Residue replacements in a nanobody against a Peptostreptococcaceae cation transporter

The starting design was a 119-residue nanobody (VHH) set against a cation transporter from Peptostreptococcaceae, of which the target sequence may represent a single domain. All structures and binding outcomes described here were computed, and none was measured at the bench.

Target sequence: MGACSISKKEIILGGLNCAHCAEVINEKVSKLEEIEYCNLNFINKKLTLEIACDSNIDEDLVIKKVIKMINDIEPGLDIKVLRDEKIKNKEVEITLGGLNCAHC

Starting nanobody sequence: QVQLAETGGGLVQPGGARTLSCAASESISSFFAMGWYRQAPGKPRELVAEIDEDGGTDYGDSLKGRFTISRDNAANTVNLQMNNLAPEDTALYYCNALRYPDYIVDNYWGQGTQVTVSS

Predicted structure:
């Protein structure tokens, strides 16, 4: 079993224009047991997630769950998951504070 | 660009049944989720039924039991069986498909097919 680091993901919800829908998205996504942190900024339409570090967690499946939940709550949004190389090294700066992902 | 084509809409009597079919221009196995949404006049678009790549299904409130979603890989379609239809089921029904290739989220919609329930 290897050490694991927390994975930070940023998702842009293009076209998000319903504040109530945003609250529901934030609430339901935050209840996923794989998610340790969840914040939806309605002004910049950005959902920030921190995915728990666990060898049994497949990050792609977590992101797919989140995409489905968003589409169920406010259908038709233009959803984009930001790539690591487009983030100003913030995800690169989420370094090994004693935790590493076993799959990394 | 993926194309989704809905068929099977039309006029139906209360209590009747209807099957909607969504054909895709690419293999339906390439999508991690496909589903049906509906929009009645003056109402927001809402989930009817959704099927994921593992065969898991989800349904809109109060629709489970009357509506059944299924995948037909041989025909390359996702189908919605609707039973015991009522006037409140009258809506434009849209096919939806989701794909997630390497940080890109593709969200595809069909043009919709009208289901009208009236006596």
């Amino acid at each position: 079993m290897g050490a694991c680091s927390i994975s930070k993901k940023e998702i842009i919800l293009g076209g998000l224009n319903c504040a109530h829908c945003a609250e529901v998205i934030n609430e339901k996504v935050s209840k996923l047991e794989e998610i340790e942190y969840c914040n939806l900024n309605f002004i910049n339409k950005k959902l920030t997630l921190e995915i728990a570090c666990d060898s049994n967690i497949d990050e792609d499946l977590v992101i797919k769950k989140v995409i489905k939940m968003i589409n169920d709550i406010e259908p038709g949004l233009d959803i984009k998951v930001l790539r690591d190389e487009k983030i100003k090294n913030k995800e690169v700066e989420i370094t090994l504070g004693g935790l590493n992902c076993a799959h990394c | 660009q993926v194309q989704l084509a809905e068929t099977g809409g039309g006029l139906v009597q209360p209590g009747g049944a209807r099957t909607l079919s969504c054909a895709a221009s690419e293999s339906i196995s390439s999508f991690f989720a496909m589903g049906w949404y509906r929009q009645a006049p003056g109402k927001p678009r809402e989930l009817v039924a959704e099927i994921d790549e593992d065969g898991g299904t989800d349904y809109g409130d109060s629709l489970k039991g009357r509506f059944t979603i299924s995948r037909d890989n041989a025909a390359n379609t996702v189908n919605l069986q609707m039973n015991n239809l009522a006037p409140e089921d009258t809506a434009l029904y849209y096919c939806n498909a989701l794909r997630y290739p390497d940080y890109i989220v593709d969200n595809y919609w069909g043009q919709g097919t009208q289901v009208t329930v009236s006596s």

Residues are numbered sequentially along each chain, rather than by an antibody convention. The nanobody lay along a helical face of the target running from D60 to D72 and reached onto the neighbouring loops and strand. In CDR1, binder F32 rested against target K64, I67 and K68, and binder A33 against K68. The acidic CDR2 faced the same lysines, with binder D52 forming a salt bridge to K68 and binder E53 one to K64. Binder E50 lay along K68 and, like binder D58, sat near the negative charge of target D72.

From CDR3, binder L98 touched target K68 and N71, while binder Y100 and V105 covered a hydrophobic patch made of target I63, I67, I79 and V81. Binder Y103 reached target R83. Target N71 was hydrogen bonded to binder N96, N107 and the framework residue Y37. Elsewhere in the framework, binder R45 and W109 met the target loop at P75, and binder L47 touched target D72.

1. In the D52->F variant, the predicted bond with the target was far weaker than in the starting design. This CDR2 aspartate had paired with target K68, whereas the phenylalanine found no lasting partner. Binder A33 also came away from K68, and binder R45 from target P75. An aromatic ring cannot balance a lysine's charge as a carboxylate does, which probably explains much of the loss. The replacement was dropped.

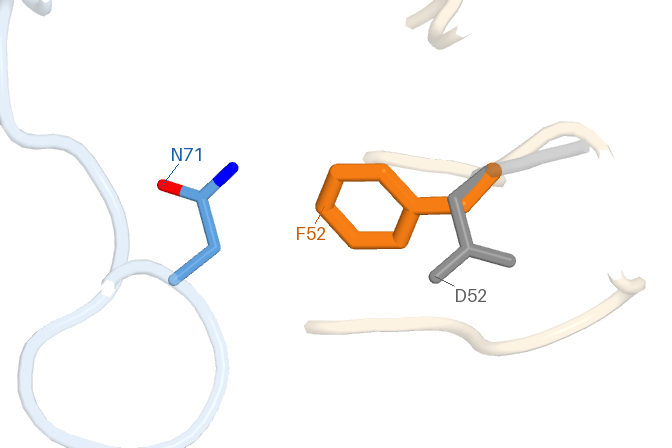
D52->F near target N71, with the old binder laid onto the new pose, the old side chain in gray, the new one in orange and target residues in blue. Only one of the repeated predictions is pictured each time, with dashes for its possible hydrogen bonds; only those that persist from model to model count as bonds in the text.

2. Consider Y100->K, which was predicted to worsen binding greatly. The CDR3 tyrosine had spread across target I63, K64, I67 and V81, and with lysine there the binder could not be placed reliably at all. That leaves no new contacts to interpret, but a flexible, charged chain seems a poor substitute for a broad ring on a mostly hydrophobic surface, particularly beside the positive K64. Tyrosine stayed.

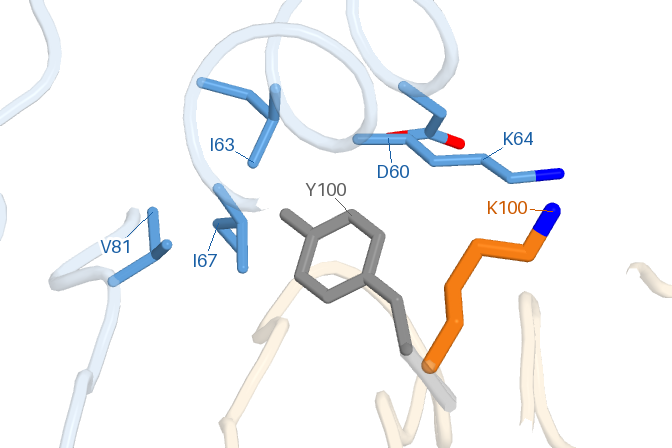
Y100->K shown with target D60, I63, K64, I67 and V81.

3. The effect of D52->G on predicted binding, judged against the starting design, was a large reduction. Glycine removed the side chain that had bridged to target K68, and the variant's position on the target was uncertain. Since a large neutral residue and a minimal one had fared similarly here, the missing carboxylate was a likelier cause than bulk. The starting design remained the best design so far.

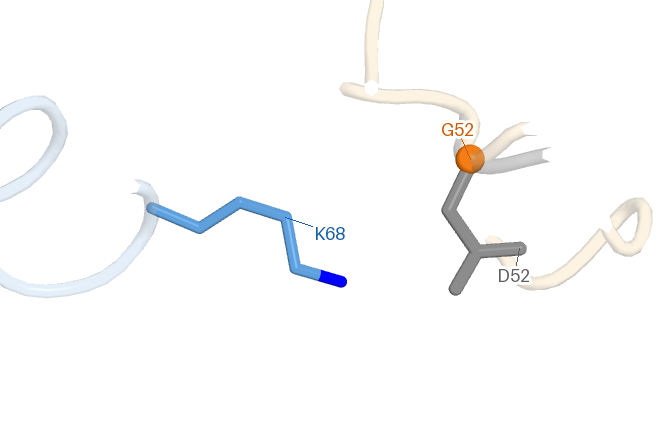
D52->G beside target K68, with the variant laid onto the earlier design's pose.

4. A33->L in the binder was expected to raise affinity for the target. Both side chains touched target K68 from CDR1, but leucine offers more surface to the lysine's aliphatic stem. The surroundings of K68 changed too: it lost its salt bridge to binder D52 and its contacts with binder F32 and L98, and formed salt bridges with binder E50 and D58 instead. Leucine may have steered the lysine toward a better set of acidic partners. This variant became the best design so far.

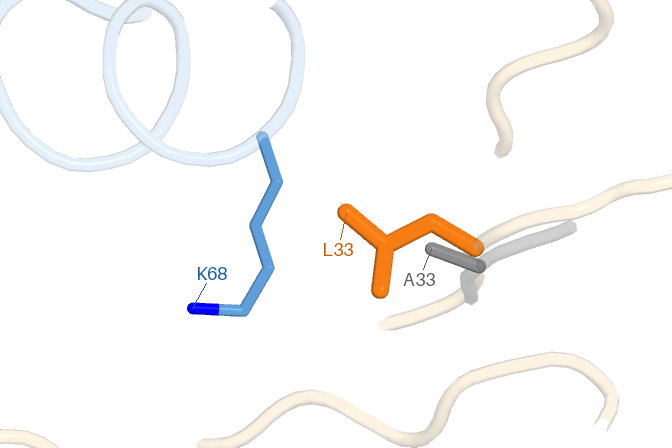
A33->L beside target K68.

5. The D54->Y variant was predicted to keep roughly the affinity of the best design so far. The CDR2 aspartate had made no consistent contact with the target, and the tyrosine only grazed target L61. The position apparently lay too far out on the rim for a ring to bury useful surface. The replacement was not kept.

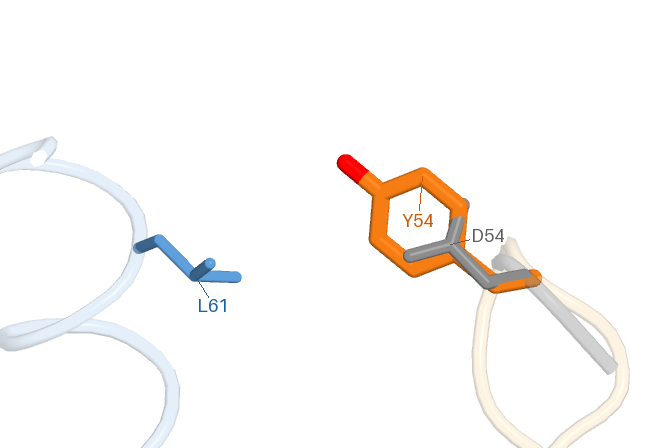
D54->Y near target L61.

6. Replacing F32->W lowered the binder's predicted affinity. The CDR1 phenylalanine had lain against target K64 and I67, and tryptophan retained these contacts while extending to K68. The contacts alone do not explain the decline, although the larger ring may have crowded the lysine now held by binder L33, E50 and D58. Phenylalanine was retained.

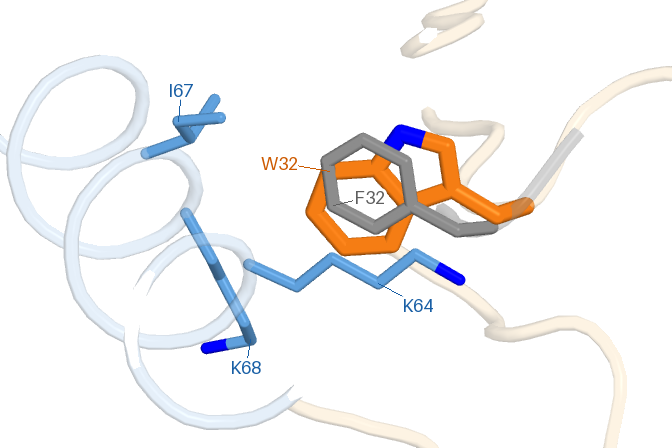
F32->W shown with target K64, I67 and K68.

7. In the D102->R variant, the modelled bond with the target was about as strong as in the best design so far. In that design the CDR3 aspartate formed a salt bridge with target R83, so the replacement turned an attractive pair into neighbouring positive charges. That even a charge reversal mattered so little suggests an exposed pairing, screened by water and with room for the side chains to move apart. Aspartate stayed.

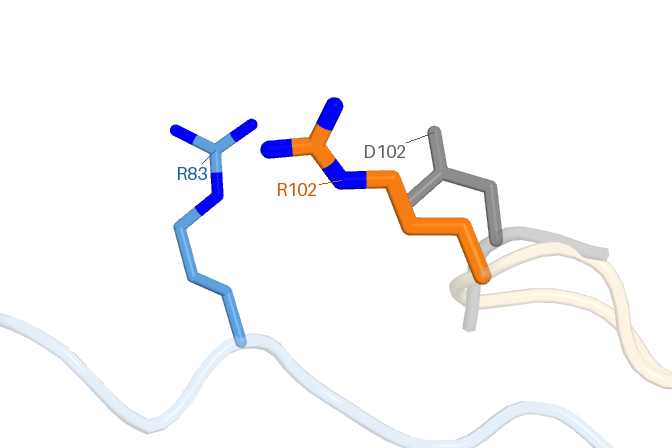
D102->R beside target R83.

8. Consider D106->N, which improved predicted binding. Neither residue at this CDR3 position was in sustained contact with the target. Elsewhere, binder Y100 gained a contact with target D60, while backbone hydrogen bonds from binder Y103 to target V81 and from binder V105 to target I79 disappeared. These shifts do not readily account for a gain, and removing the charge may have acted indirectly, through the way the loop settled. N106 joined L33 in the best design so far.

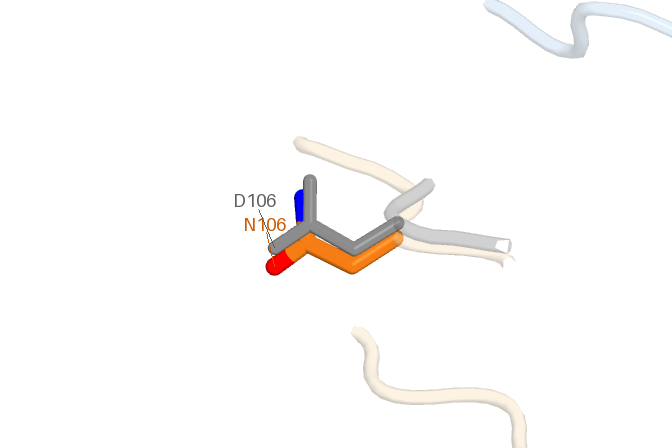
D106->N, with no target residue close enough to be drawn.

9. The effect of V105->I on computed binding, judged against the best design so far, was a steep reduction. The CDR3 valine had fitted against target I67 and I79. Isoleucine kept both and also reached V81, but binder Y100 lost its contact with I67. This patch seems to have been closely filled already, so that even one extra carbon disturbed a neighbour. Valine was kept.

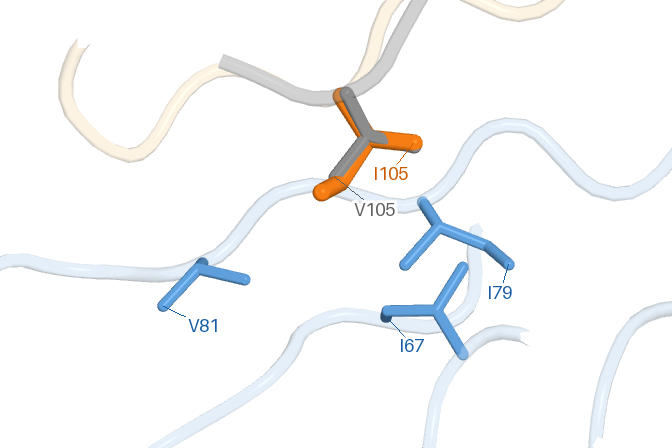
V105->I shown with target I67, I79 and V81.

10. P101->Y in the binder was expected to raise affinity for the target. Neither the proline nor the tyrosine engaged the target in any consistent way, but binder L98 picked up a contact with target I67, and binder W109 regained one with target G76. Proline restricts the backbone, so its removal may have let CDR3 seat its other side chains better, though a role for the tyrosine itself cannot be excluded. Y101 was carried forward with L33 and N106.

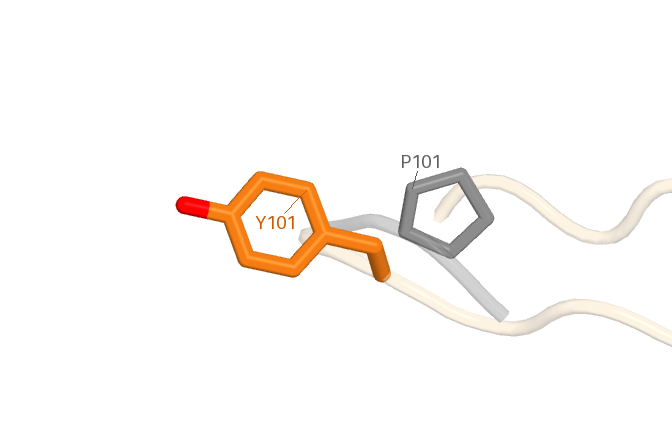
P101->Y, with no target residue near enough to appear.

11. The Y103->I variant was predicted to hold about the same affinity as the best design so far. The CDR3 tyrosine had hydrogen bonded to target K9 and leaned on V81, L82 and R83. Isoleucine kept only the contacts with V81 and R83, and the salt bridge from binder D102 to R83 went as well. The polar contacts at this end of the interface therefore seemed to contribute little. The replacement was not adopted.

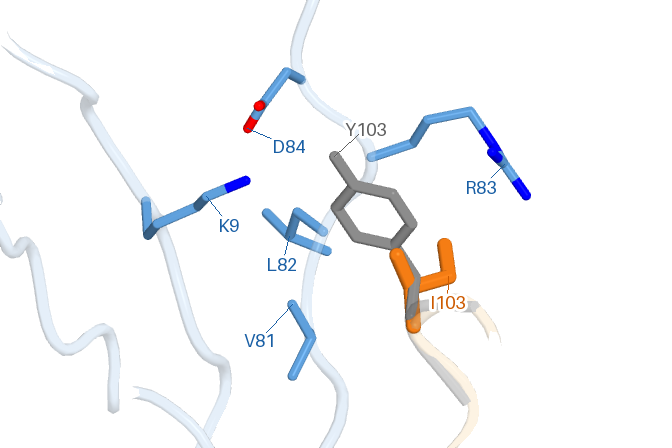
Y103->I shown with target K9, V81, L82, R83 and D84.

12. Replacing L98->W lowered predicted affinity. The CDR3 leucine had sat against target I67 and N71. Tryptophan added target I79, and binder V105 gained target V81, but binder Y37 lost its hydrogen bond to the backbone of N71, binder N107 lost its bond to N71, and binder W109 left target G76. The bulky ring probably bought hydrophobic contact at the expense of the polar network around N71. Leucine stayed.

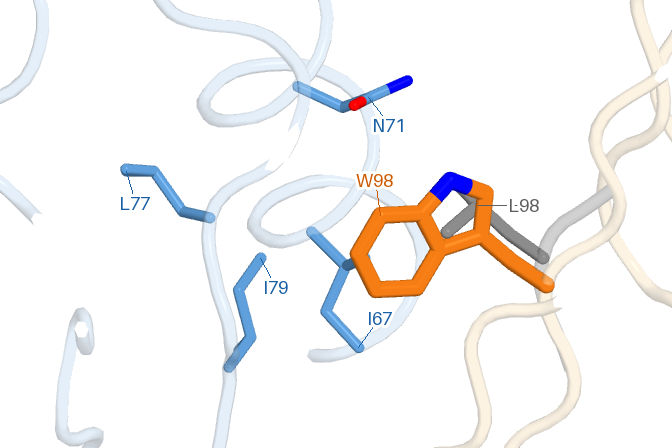
L98->W shown with target I67, N71, L77 and I79.

13. In the E50->Q variant, the predicted bond with the target was much weaker than in the best design so far. The CDR2 glutamate had lain along target K68 and formed a salt bridge with it, despite the nearby negative charge of target D72. Glutamine gave up K68 and hydrogen bonded to D72 instead, and binder Y37 lost its bond to the backbone of target N71. Holding the lysine appeared to be worth far more than relieving the repulsion, and glutamate was retained.

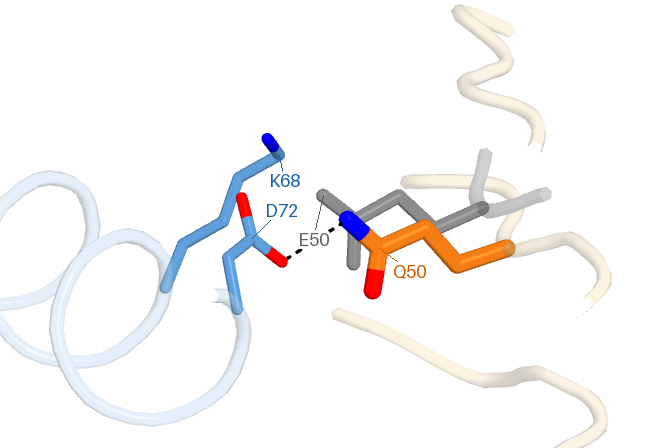
E50->Q shown with target K68 and D72.

14. Consider D102->E, which left predicted binding essentially alone. The aspartate had been tied to target R83 by a salt bridge and a hydrogen bond involving the backbone, whereas the longer glutamate merely brushed it. As with arginine at this position, losing the ion pair carried no clear cost, consistent with a peripheral interaction. The best design so far was unchanged.

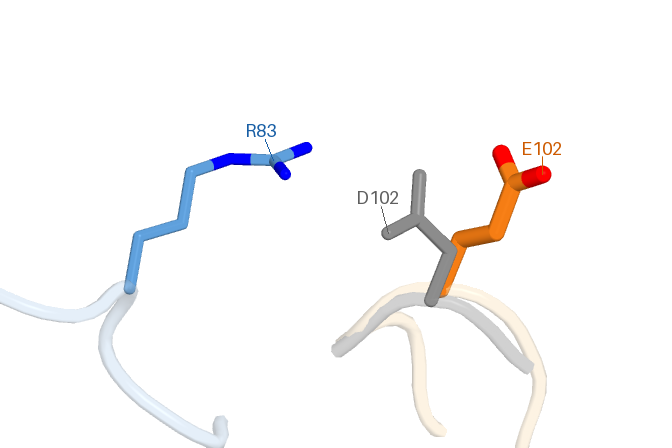
D102->E beside target R83.

15. The effect of E53->D on modelled binding, judged against the best design so far, was about neutral. The CDR2 glutamate had reached target K64 to make a salt bridge, and the shorter aspartate had no regular contact with the target. This ion pair seemed dispensable, perhaps because it lay more open to solvent than those at K68. Glutamate stayed.

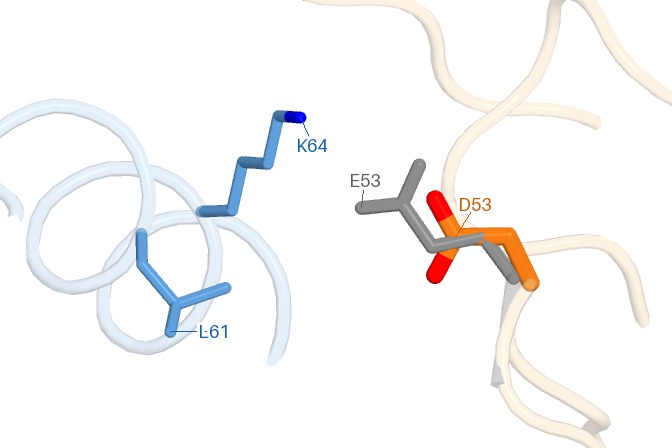
E53->D shown with target L61 and K64.

16. L98->Y in the binder was expected to lower affinity for the target sharply. Tyrosine preserved the leucine's contacts with target I67 and N71 and made its own hydrogen bond to N71. As with tryptophan, however, the bonds from binder Y37 to the N71 backbone and from binder N107 to N71 were lost. The new bond apparently could not make up for disturbing the existing arrangement, and the variant was set aside.

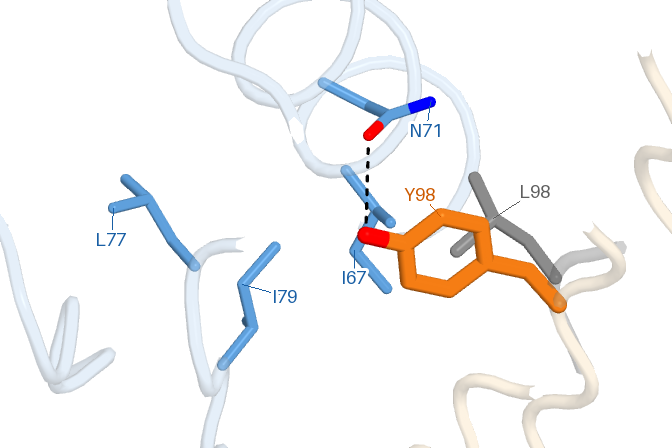
L98->Y shown with target I67, N71, L77 and I79.

17. The Y103->L variant was predicted to keep much the same affinity as the best design so far. Leucine touched only target R83, giving up the tyrosine's hydrogen bond to target K9 and its contacts with V81 and L82. The salt bridge between binder D102 and R83 again disappeared. Together with the isoleucine result, this suggested that the position did not require an aromatic ring or a hydroxyl. Tyrosine remained.

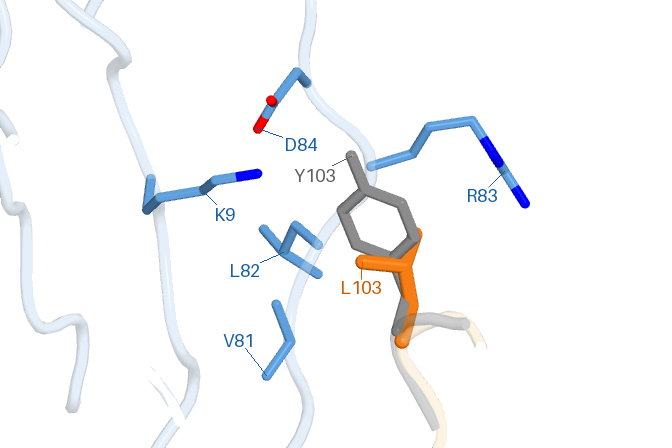
Y103->L shown with target K9, V81, L82, R83 and D84.

18. Replacing L98->K greatly lowered predicted affinity. Lysine still touched target N71 but lost the leucine's contact with I67. Binder N96 lost its hydrogen bond to N71, binder Y37 its bond to the N71 backbone, and binder E50 its close fit along target K68. Every replacement tried at this position had unsettled the bonding around N71, suggesting that leucine's compact, nonpolar shape covered I67 while leaving room for its polar neighbours. Leucine was kept.

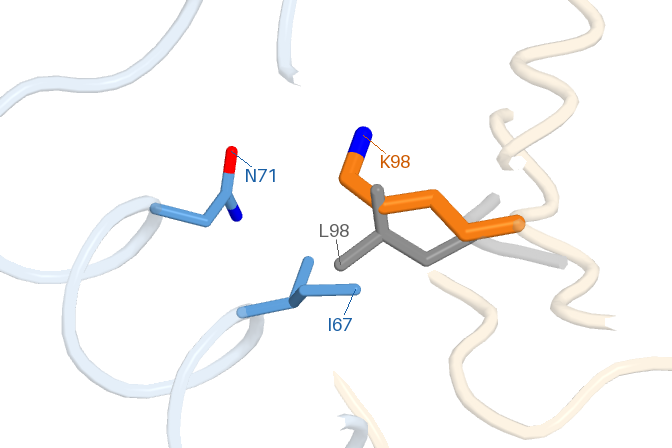
L98->K shown with target I67 and N71.

19. In the N96->K variant, the computed bond with the target was far weaker than in the best design so far. Lysine at this CDR3 position still hydrogen bonded to target N71, as asparagine had. Around it, though, binder Y37 lost its bond to the N71 backbone, binder N107 lost its bond to N71, and binder L98 came off target I67. A long, charged chain probably did not fit where the short amide had. The replacement was dropped.

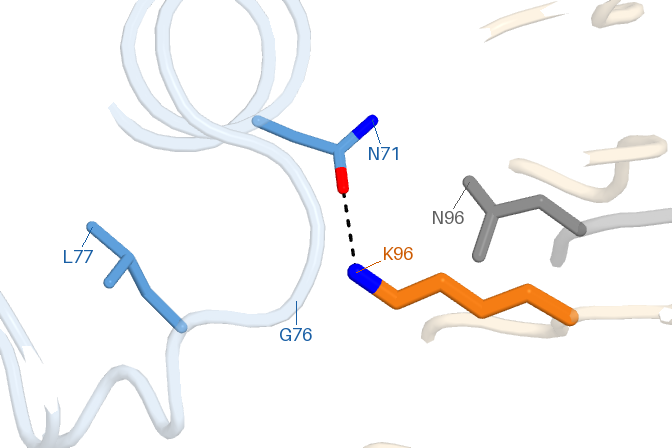
N96->K shown with target N71, G76 and L77.

The best design overall was the one from trial 10, carrying A33->L, P101->Y and D106->N. It was predicted to bind far better than the starting design, with a confidently modelled interface.

Final nanobody sequence: QVQLAETGGGLVQPGGARTLSCAASESISSFFLMGWYRQAPGKPRELVAEIDEDGGTDYGDSLKGRFTISRDNAANTVNLQMNNLAPEDTALYYCNALRYYDYIVNNYWGQGTQVTVSS

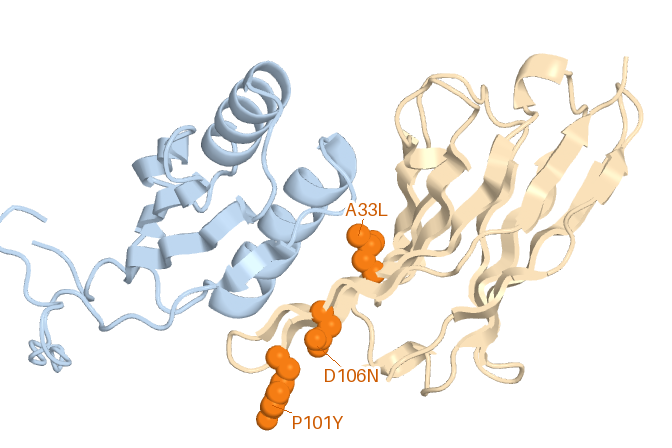
The whole final complex, with the target in pale blue, the binder in pale orange and the side chains that differ from the start as orange spheres.

For this target, the predictions favored a close fit around I67, K68 and N71. Target K68 was best served by leucine at binder position 33 and acidic partners for its charge: D52 in the starting design, then E50 and D58 once leucine was present. Removing the acid at position 52 from the starting design, or at position 50 later, was very costly. Target N71 suited the neutral hydrogen bonding groups of binder Y37, N96 and N107, with a compact leucine alongside at position 98. The hydrophobic surface around target I63, I67, I79 and V81 suited tyrosine at binder position 100, valine at 105 and phenylalanine at 32.

The predictions argued against enlarging binder residues 32, 98 or 105, even when that added contacts, and against lysine at 96, 98 or 100. Binder positions 53, 54, 102 and 103 tolerated the replacements tried but offered no gain. Within CDR3, the predictions also favored tyrosine over proline at 101 and asparagine over aspartate at 106, probably through their effect on how the loop presented its contacting residues.